# An antibody Fv against the acidic face of SdhE

A single tryptophan is the only aromatic residue in a site crowded with aspartates and glutamates on the FAD assembly factor SdhE from Alphaproteobacteria, the target of this study. Every structure and effect described here was predicted, and none came from a binding experiment.

Target sequence: MRSIRRGIKEMDILLKGFADENLAQMDDETLEIYEAILNENDQDLYQWVTGQAAAPEPLAGLIKTISQTYQK

Starting Fv: VH: EVQLVESGGGLVQPGGSLRLSCAASGFTFSDYAIHWVRQAPGKGLEWVARIDPEDGDTRYADSVKGRFTISADTSKNTAYLQMNSLRAEDTAVYYCARTRTIGGVTRYPLRYWGQGTLVTVSS VL: DIQMTQSPSSLSASVGDRVTITCRASQDLYYSRYNYLAWYQQKPGKAPKLLIYWASNLASGVPSRFSGSGSGTDFTLTISSLQPEDFATYYCQQSDDEPWTFGQGTKVEIK

Modelled complex:
Amino acid sequence: MRSIRRGIKEMDILLKGFADENLAQMDDETLEIYEAILNENDQDLYQWVTGQAAAPEPLAGLIKTISQTYQK
Amino acid sequence: EVQLVESGGGLVQPGGSLRLSCAASGFTFSDYAIHWVRQAPGKGLEWVARIDPEDGDTRYADSVKGRFTISADTSKNTAYLQMNSLRAEDTAVYYCARTRTIGGVTRYPLRYWGQGTLVTVSS
Amino acid sequence: DIQMTQSPSSLSASVGDRVTITCRASQDLYYSRYNYLAWYQQKPGKAPKLLIYWASNLASGVPSRFSGSGSGTDFTLTISSLQPEDFATYYCQQSDDEPWTFGQGTKVEIK
Repeated sequence: MRSIRRGIKEMDILLKGFADENLAQMDDETLEIYEAILNENDQDLYQWVTGQAAAPEPLAGLIKTISQTYQK
Repeated sequence: EVQLVESGGGLVQPGGSLRLSCAASGFTFSDYAIHWVRQAPGKGLEWVARIDPEDGDTRYADSVKGRFTISADTSKNTAYLQMNSLRAEDTAVYYCARTRTIGGVTRYPLRYWGQGTLVTVSS
Repeated sequence: DIQMTQSPSSLSASVGDRVTITCRASQDLYYSRYNYLAWYQQKPGKAPKLLIYWASNLASGVPSRFSGSGSGTDFTLTISSLQPEDFATYYCQQSDDEPWTFGQGTKVEIK
């Protein structure tokens, strides 16, 4: 519960930072996929972005981009 | 600013051939799959073919397999539909459309469509 | 191939009416978290316009009076308050398995 909660806070920061830098350049399909990502629960998002679980197929590409943009 | 423009439609006799073009602009062509969807006069929509320009993967409806070939030229931002052995039932407006390719999966529906080009197959 | 069946084939309704169109797939459209069902609007002489993706997600720029619901094999498009610009033909379409297939269409006429 400890490291998962801390990772979820980092997820909120990561998603906000990604949106702040990328939203204006996203095409409509990517914006719609990003909206679907924002509607997913935070624990699933954390697992997908960190690679602990596979992202759903239609989200996988954008999740990968989000992970690579803000993580080493 | 995303644009898809079909061309190459016209009147052709049964057994003849046509090549349709789908010229794309306003987006990175290789990031999207291109589809052809047709609509016979007064009828519904029928999916025809898809190409993923990243790896050249193609798929066809059974009604056109062996007669139609979809291709893409990424240097020209253009997809093509080569239609051979045309039949009267191929008469339709042909639309090109794009889907965003994400991880090689093409399950996102058809967000952007061209205006269509009419193919008439008649004696 | 997945067959898509729409009902009704056509309807007439008045401005302000609630309109419901149904779509049934011959196979379950659920895969990897979503139902791969879309709804399109097509006006005469125009290309189809995407309304709903993955069964219930409203496409960008589509008025909120449009909504999609359902899962598995049974899906519904609802127009909560029909407007004069909504006269069109509506198609459902599955993107779960190739070949992608469309319903036969539902024509909506405004009285």

HC and LC mark the binder's heavy and light chains, each numbered sequentially, and residues without either mark belong to the target. Initially, the HC faced a largely helical stretch from Asp27 to Ile33, while the LC reached from Glu32 across to Trp48 and the Pro56 to Leu59 segment. At each step a script made substitutions in the parent sequence, meaning the best design up to that point.

1. LC Arg33 to Ser, together with LC Ala59 to Asn, reduced predicted binding. In the parent sequence, this CDR-L1 arginine formed salt bridges with Glu40 and Asp44 and lay against Trp48 and Pro56, whereas the alanine only grazed Glu32. The variant could not be placed reliably on the target. Serine lacks both charge and reach, a plausible cause, although the two substitutions were not separated.

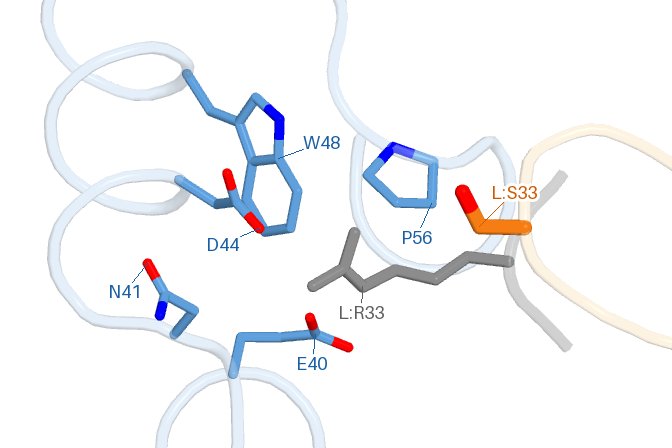
LC Arg33 to Ser near Glu40, Asp44 and Trp48, with the old side chain in gray, the new one in orange and target residues in blue. Dashes in these pictures mark polar contacts in a single prediction; only those that persist from model to model count as bonds in the text.

2. With LC Arg33 to Leu and LC Ser60 to Asp, predicted binding fell, and no dependable model of the complex emerged. Leucine offers a hydrocarbon surface but cannot form salt bridges. LC Ser60 in CDR-L2 had hydrogen bonded to Glu32 through its backbone, and an aspartate there would probably have brought two negative charges together.

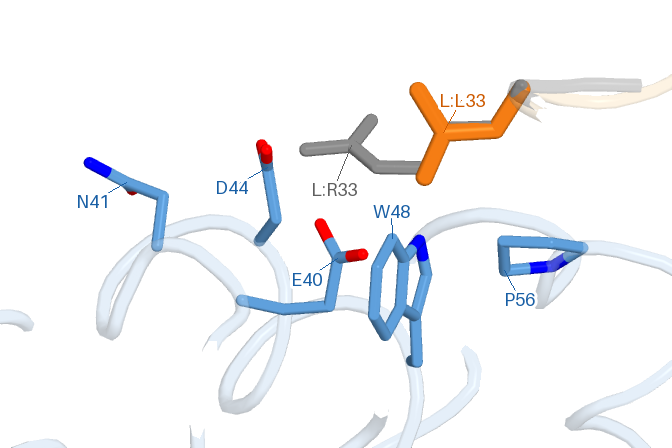
LC Arg33 to Leu beside Glu40, Asp44, Trp48 and Pro56.

3. HC Ala33 to Ser and HC Arg100 to Lys improved predicted binding, and the variant became the parent sequence. In CDR-H3, lysine kept the salt bridge to Asp27 and the packing against Glu29 but gave up a hydrogen bond to Thr30. HC Arg111 also stopped packing against Asp28, and neither residue at HC position 33 made a lasting contact. These changes do not account for the gain.

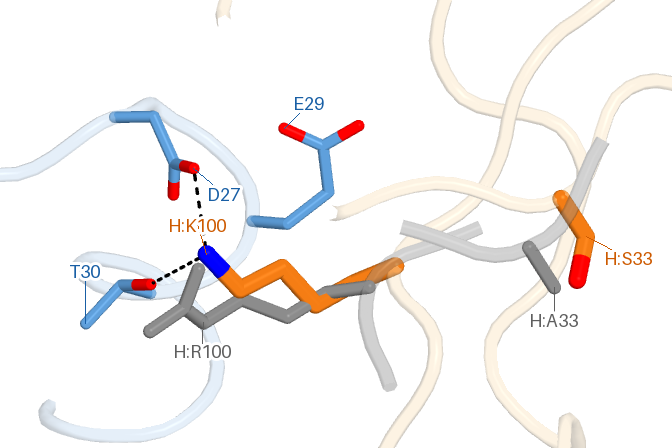
HC Arg100 to Lys and HC Ala33 to Ser, shown with Asp27, Glu29 and Thr30.

4. Combining HC Tyr108 to Gly with LC Tyr34 to Asn reduced predicted binding sharply. The HC tyrosine had covered Glu29, Glu32 and Ile33 and hydrogen bonded to Glu32. The LC tyrosine had rested on Pro58 and Leu59 and hydrogen bonded to Glu40. Removing both rings probably stripped surface from two parts of the interface, though the new binding mode was too uncertain to inspect.

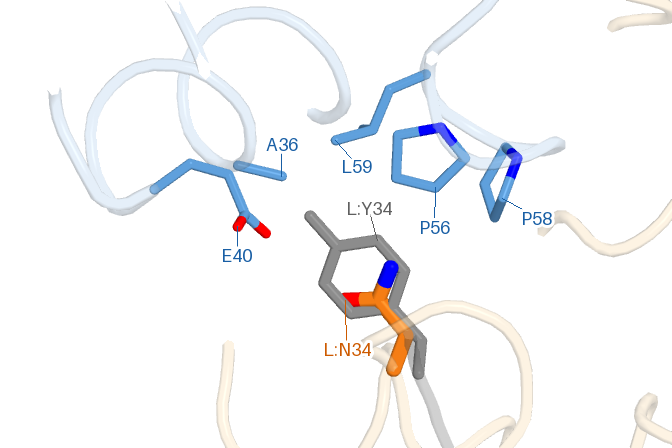
LC Tyr34 to Asn near Glu40, Pro58 and Leu59.

5. HC Lys100 to Arg, paired with LC Arg33 to Tyr, lowered predicted binding and left the complex poorly defined. The first substitution reversed part of step 3 while keeping a positive charge for Asp27. The second offered a ring that might lie against Trp48, but no charge for Glu40 and Asp44. Either could have contributed.

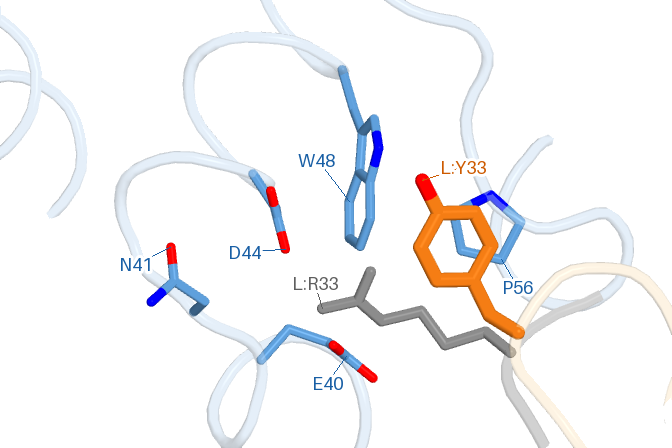
LC Arg33 to Tyr with Glu40, Asp44, Trp48 and Pro56.

6. HC Val105 to Thr left predicted binding essentially unchanged, and valine was retained. Both residues packed against Glu57. They have nearly the same branched shape, and this CDR-H3 contact seemed indifferent to the exchange of a methyl for a hydroxyl.

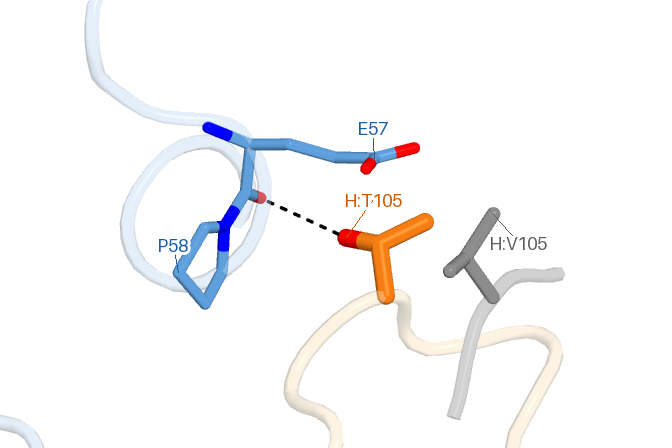
HC Val105 to Thr next to Glu57 and Pro58.

7. After LC Ser32 to Pro, predicted binding was reduced. The CDR-L1 serine had hydrogen bonded to the backbone of Glu57, whereas proline merely brushed Pro56. Proline has neither a hydroxyl nor an amide hydrogen to donate, and it restricts the loop's shape, so the lost bond is a likely explanation.

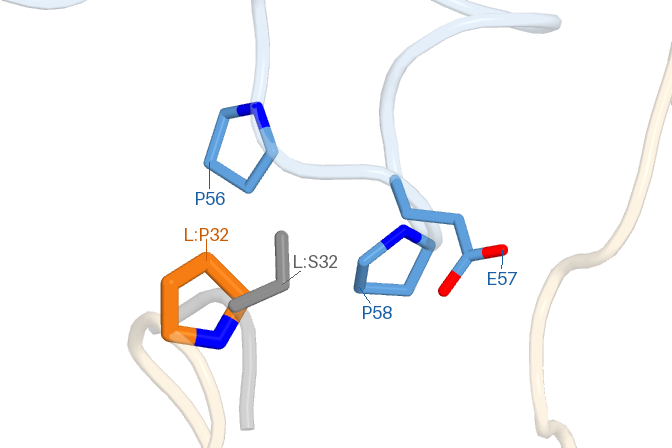
LC Ser32 to Pro beside Pro56, Glu57 and Pro58.

8. HC Lys100 to Arg with HC Tyr108 to Phe weakened predicted binding. Arginine kept the Asp27 salt bridge, and phenylalanine still covered Glu29, Glu32 and Ile33, but the hydrogen bond to Glu32 disappeared with the hydroxyl. HC Arg111 lost its packing on Glu29 and Glu32, and HC Val105 shifted from Glu57 to Ile33. The hydroxyl may have helped position the loop, but the return to arginine could also have mattered.

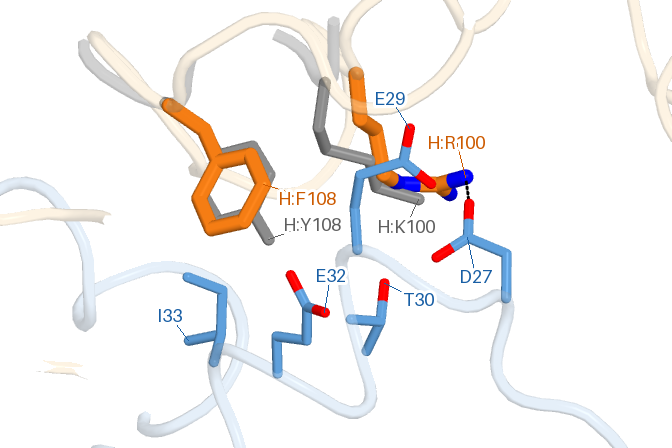
HC Tyr108 to Phe and HC Lys100 to Arg, with Asp27, Glu29, Glu32 and Ile33.

9. HC Arg107 to Trp and LC Arg33 to Ile brought a large reduction in predicted binding, with no trustworthy placement of the Fv. The CDR-H3 arginine had formed a salt bridge with Glu57, and the LC arginine with Glu40 and Asp44. Two hydrophobic replacements presumably left these carboxylates without their charged partners.

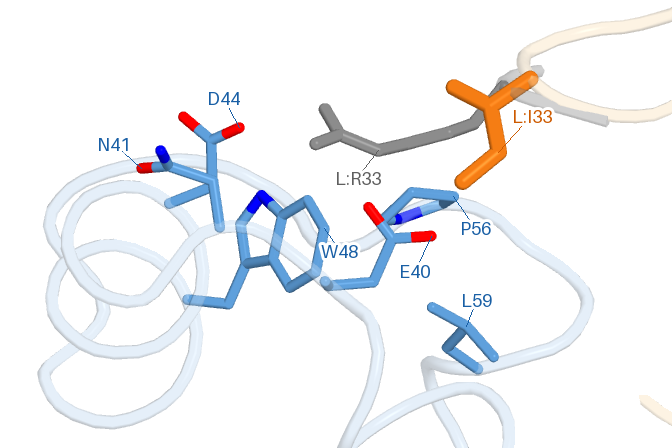
LC Arg33 to Ile near Glu40, Asp44, Trp48 and Pro56.

10. HC Tyr112 to Arg improved predicted binding and was carried forward. At the end of CDR-H3, tyrosine had hydrogen bonded to Asp28 and packed against Asp28 and Glu29. Arginine replaced those contacts with a salt bridge to Asp28, and neighboring HC Arg111 regained its packing there. This lone substitution suggests that the acidic helix was better served here by a positive charge than by a ring.

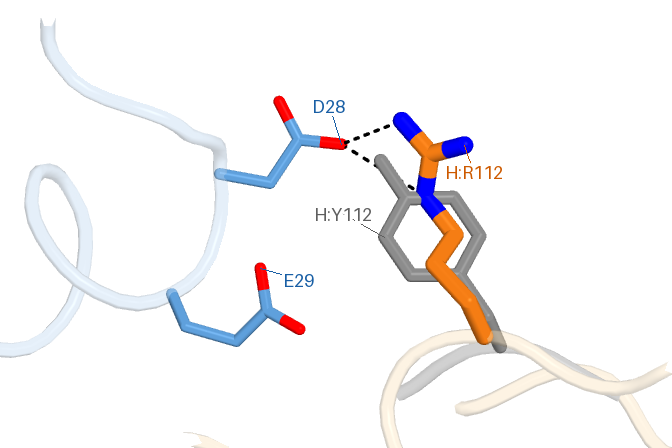
HC Tyr112 to Arg facing Asp28 and Glu29.

11. When HC Arg111 to Glu accompanied LC Ser32 to Thr, predicted binding dropped steeply. HC Arg111 had lain across Asp28, Glu29 and Glu32, forming salt bridges with Asp28 and Glu32. Glutamate would be expected to repel all three, while threonine at least retained a hydroxyl near the Glu57 backbone. The charge reversal seems the likelier cause, but no reliable structure was available to confirm it.

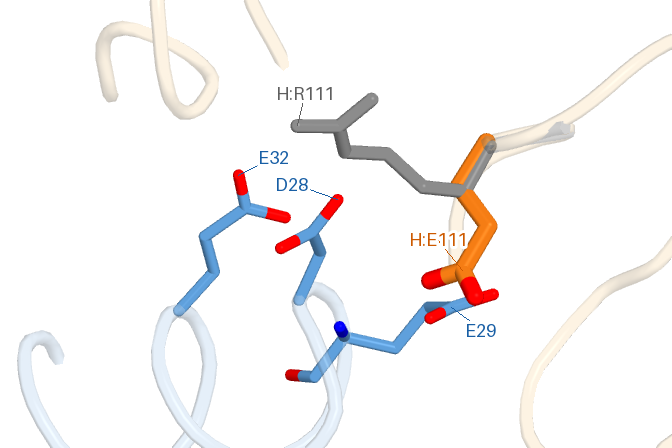
HC Arg111 to Glu with Asp28, Glu29 and Glu32, the variant superimposed on the earlier design's pose.

12. HC Ile102 to Val and HC Arg111 to Asn greatly reduced predicted binding. Isoleucine in CDR-H3 had touched Thr30, Gly61 and Leu62, and the shorter valine held no stable contact. Asparagine only skimmed the acidic cluster, without salt bridges. HC Thr106 also lost its packing on Ile33, and LC Ser60 a hydrogen bond to Glu32. Even without a charge reversal, shortening these two side chains apparently loosened the interface.

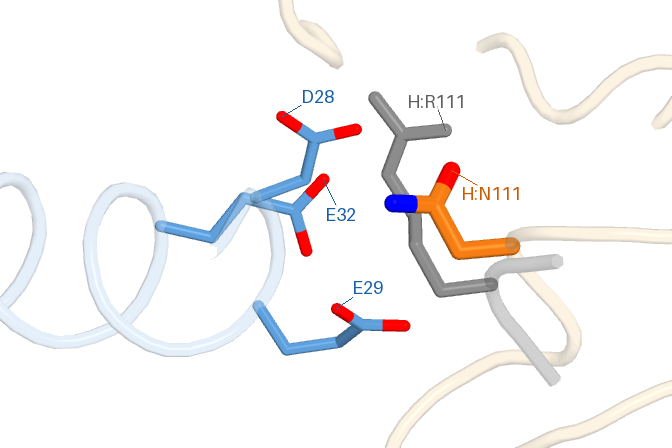
HC Arg111 to Asn opposite Asp28, Glu29 and Glu32.

13. LC Tyr53 to Phe plus LC Ala59 to Val improved predicted binding, giving a new parent sequence. The framework ring at LC position 53 still packed against Glu32 but lost its hydrogen bond to that residue's backbone. Valine, like alanine, made only marginal contact with Glu32. The bond was evidently dispensable in this pair, but the contacts offer no reason for the improvement.

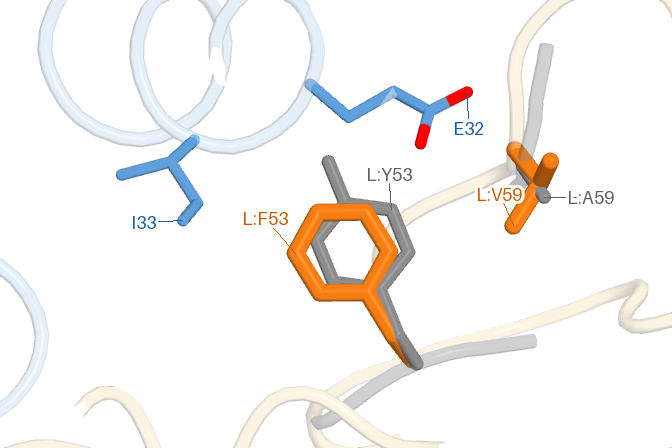
LC Tyr53 to Phe and LC Ala59 to Val near Glu32 and Ile33.

14. HC Val105 to Thr, this time with LC Trp100 to Phe, made no appreciable difference to predicted binding, and neither was kept. Threonine again preserved the packing on Glu57. In CDR-L3, neither aromatic residue engaged the target consistently.

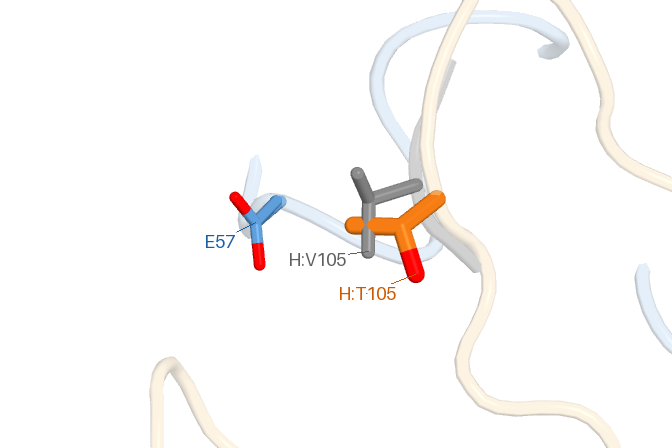
HC Val105 to Thr against Glu57.

15. HC Gly103 to Tyr left predicted binding about where it was, so the parent sequence stood. This CDR-H3 glycine had scarcely reached Gly61, whereas tyrosine packed against Thr30, Gly61 and Leu62. The added surface may have been offset by the cost of replacing a flexible loop residue.

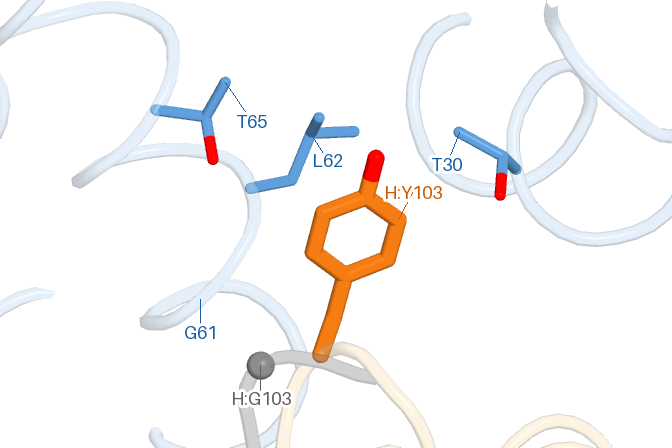
HC Gly103 to Tyr with Thr30, Gly61 and Leu62.

16. HC Arg111 to Met with LC Tyr36 to Arg cut predicted binding heavily, and the binding mode became uncertain. Methionine is long but cannot form salt bridges with Asp28 and Glu32. The new CDR-L1 arginine replaced a ring that had rested on Pro58. Charge was thus moved from an acidic patch to a nonpolar contact, and both changes may have hurt.

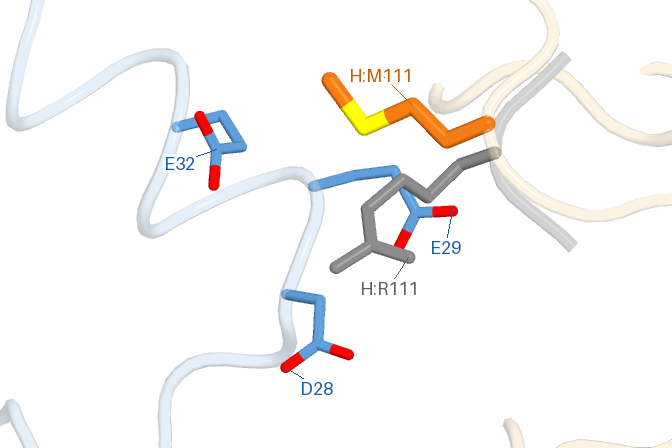
HC Arg111 to Met near Asp28, Glu29 and Glu32.

17. With HC Gly103 to Thr, predicted binding was effectively unchanged, and glycine stayed. Threonine likewise only grazed Gly61. Together with step 15, this suggested a position that tolerated side chains without profiting from them.

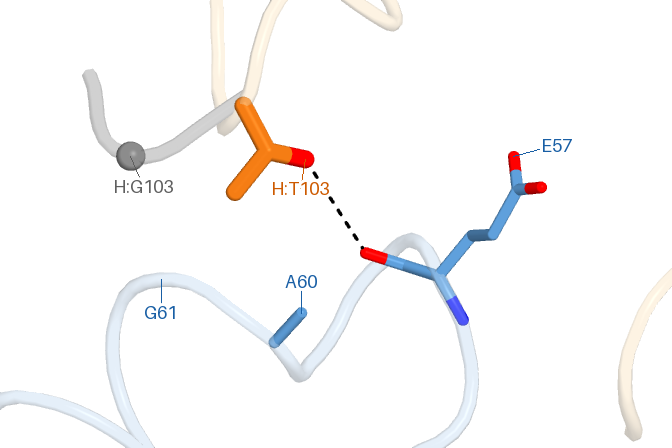
HC Gly103 to Thr beside Glu57, Ala60 and Gly61.

18. HC Tyr108 to Trp and LC Ser60 to Lys reduced predicted binding by a wide margin. Tryptophan still covered Glu29, Glu32 and Ile33 but made no hydrogen bond to Glu32. Lysine, despite its charge, hardly reached that glutamate, and the serine's hydrogen bonds and packing were gone. HC Val105 and HC Thr106 lost their packing, although LC Tyr31 gained a hydrogen bond to Glu57. The bulkier pair probably disturbed a close fit around Glu32.

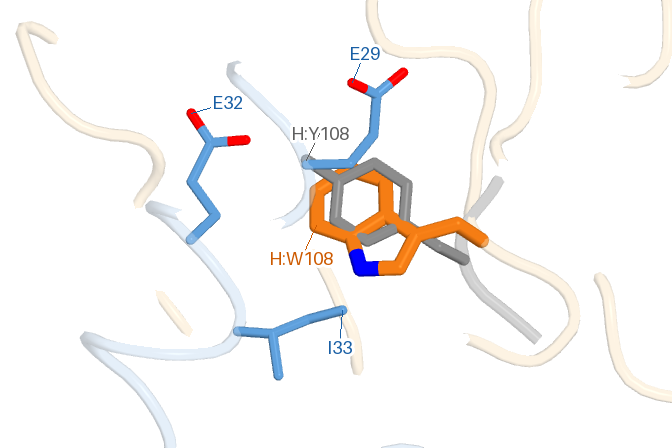
HC Tyr108 to Trp over Glu29, Glu32 and Ile33.

The best design was the parent sequence from step 13, carrying HC Ser33, HC Lys100, HC Arg112, LC Phe53 and LC Val59. Its predicted binding was much improved over the starting Fv, and its interface was modelled with moderate confidence.

Final Fv: VH: EVQLVESGGGLVQPGGSLRLSCAASGFTFSDYSIHWVRQAPGKGLEWVARIDPEDGDTRYADSVKGRFTISADTSKNTAYLQMNSLRAEDTAVYYCARTKTIGGVTRYPLRRWGQGTLVTVSS VL: DIQMTQSPSSLSASVGDRVTITCRASQDLYYSRYNYLAWYQQKPGKAPKLLIFWASNLVSGVPSRFSGSGSGTDFTLTISSLQPEDFATYYCQQSDDEPWTFGQGTKVEIK

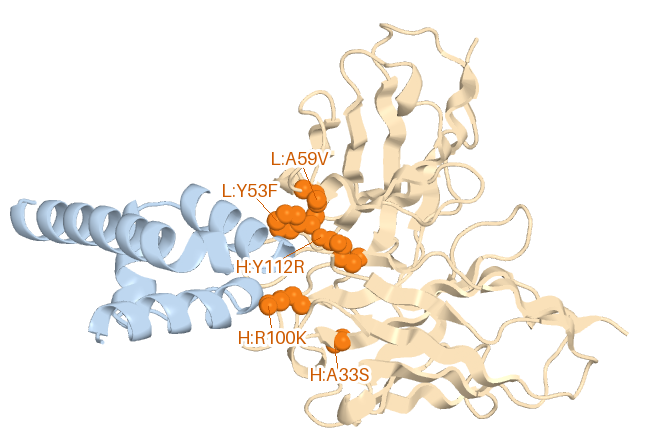
The final complex, with the target in pale blue, the binder in pale orange and side chains that differ from the start as orange spheres.

For this target, the predictions favor positive side chains aimed at particular carboxylates: HC Lys100 at Asp27, HC Arg98 at Glu29, HC Arg111 at Asp28 and Glu32, HC Arg112 at Asp28, HC Arg107 at Glu57, and LC Arg33 at Glu40 and Asp44. Every variant lacking HC Arg111 or LC Arg33 had reduced predicted binding, although each carried a second substitution.

Between the charges, the favored design placed rings on the less polar surface, with HC Tyr108 over Ile33 and LC Tyr34, Tyr36 and Trp54 around Pro58. Hydrogen bonds came from HC Tyr108 and the small LC Ser60 to Glu32, and from LC Ser32 to the Glu57 backbone. HC positions 103 and 105 tolerated the substitutions tried. The predictions argue against acidic residues facing the carboxylates, neutral replacements for the bridging arginines, proline at LC position 32, and added charge or bulk that displaces an existing fit.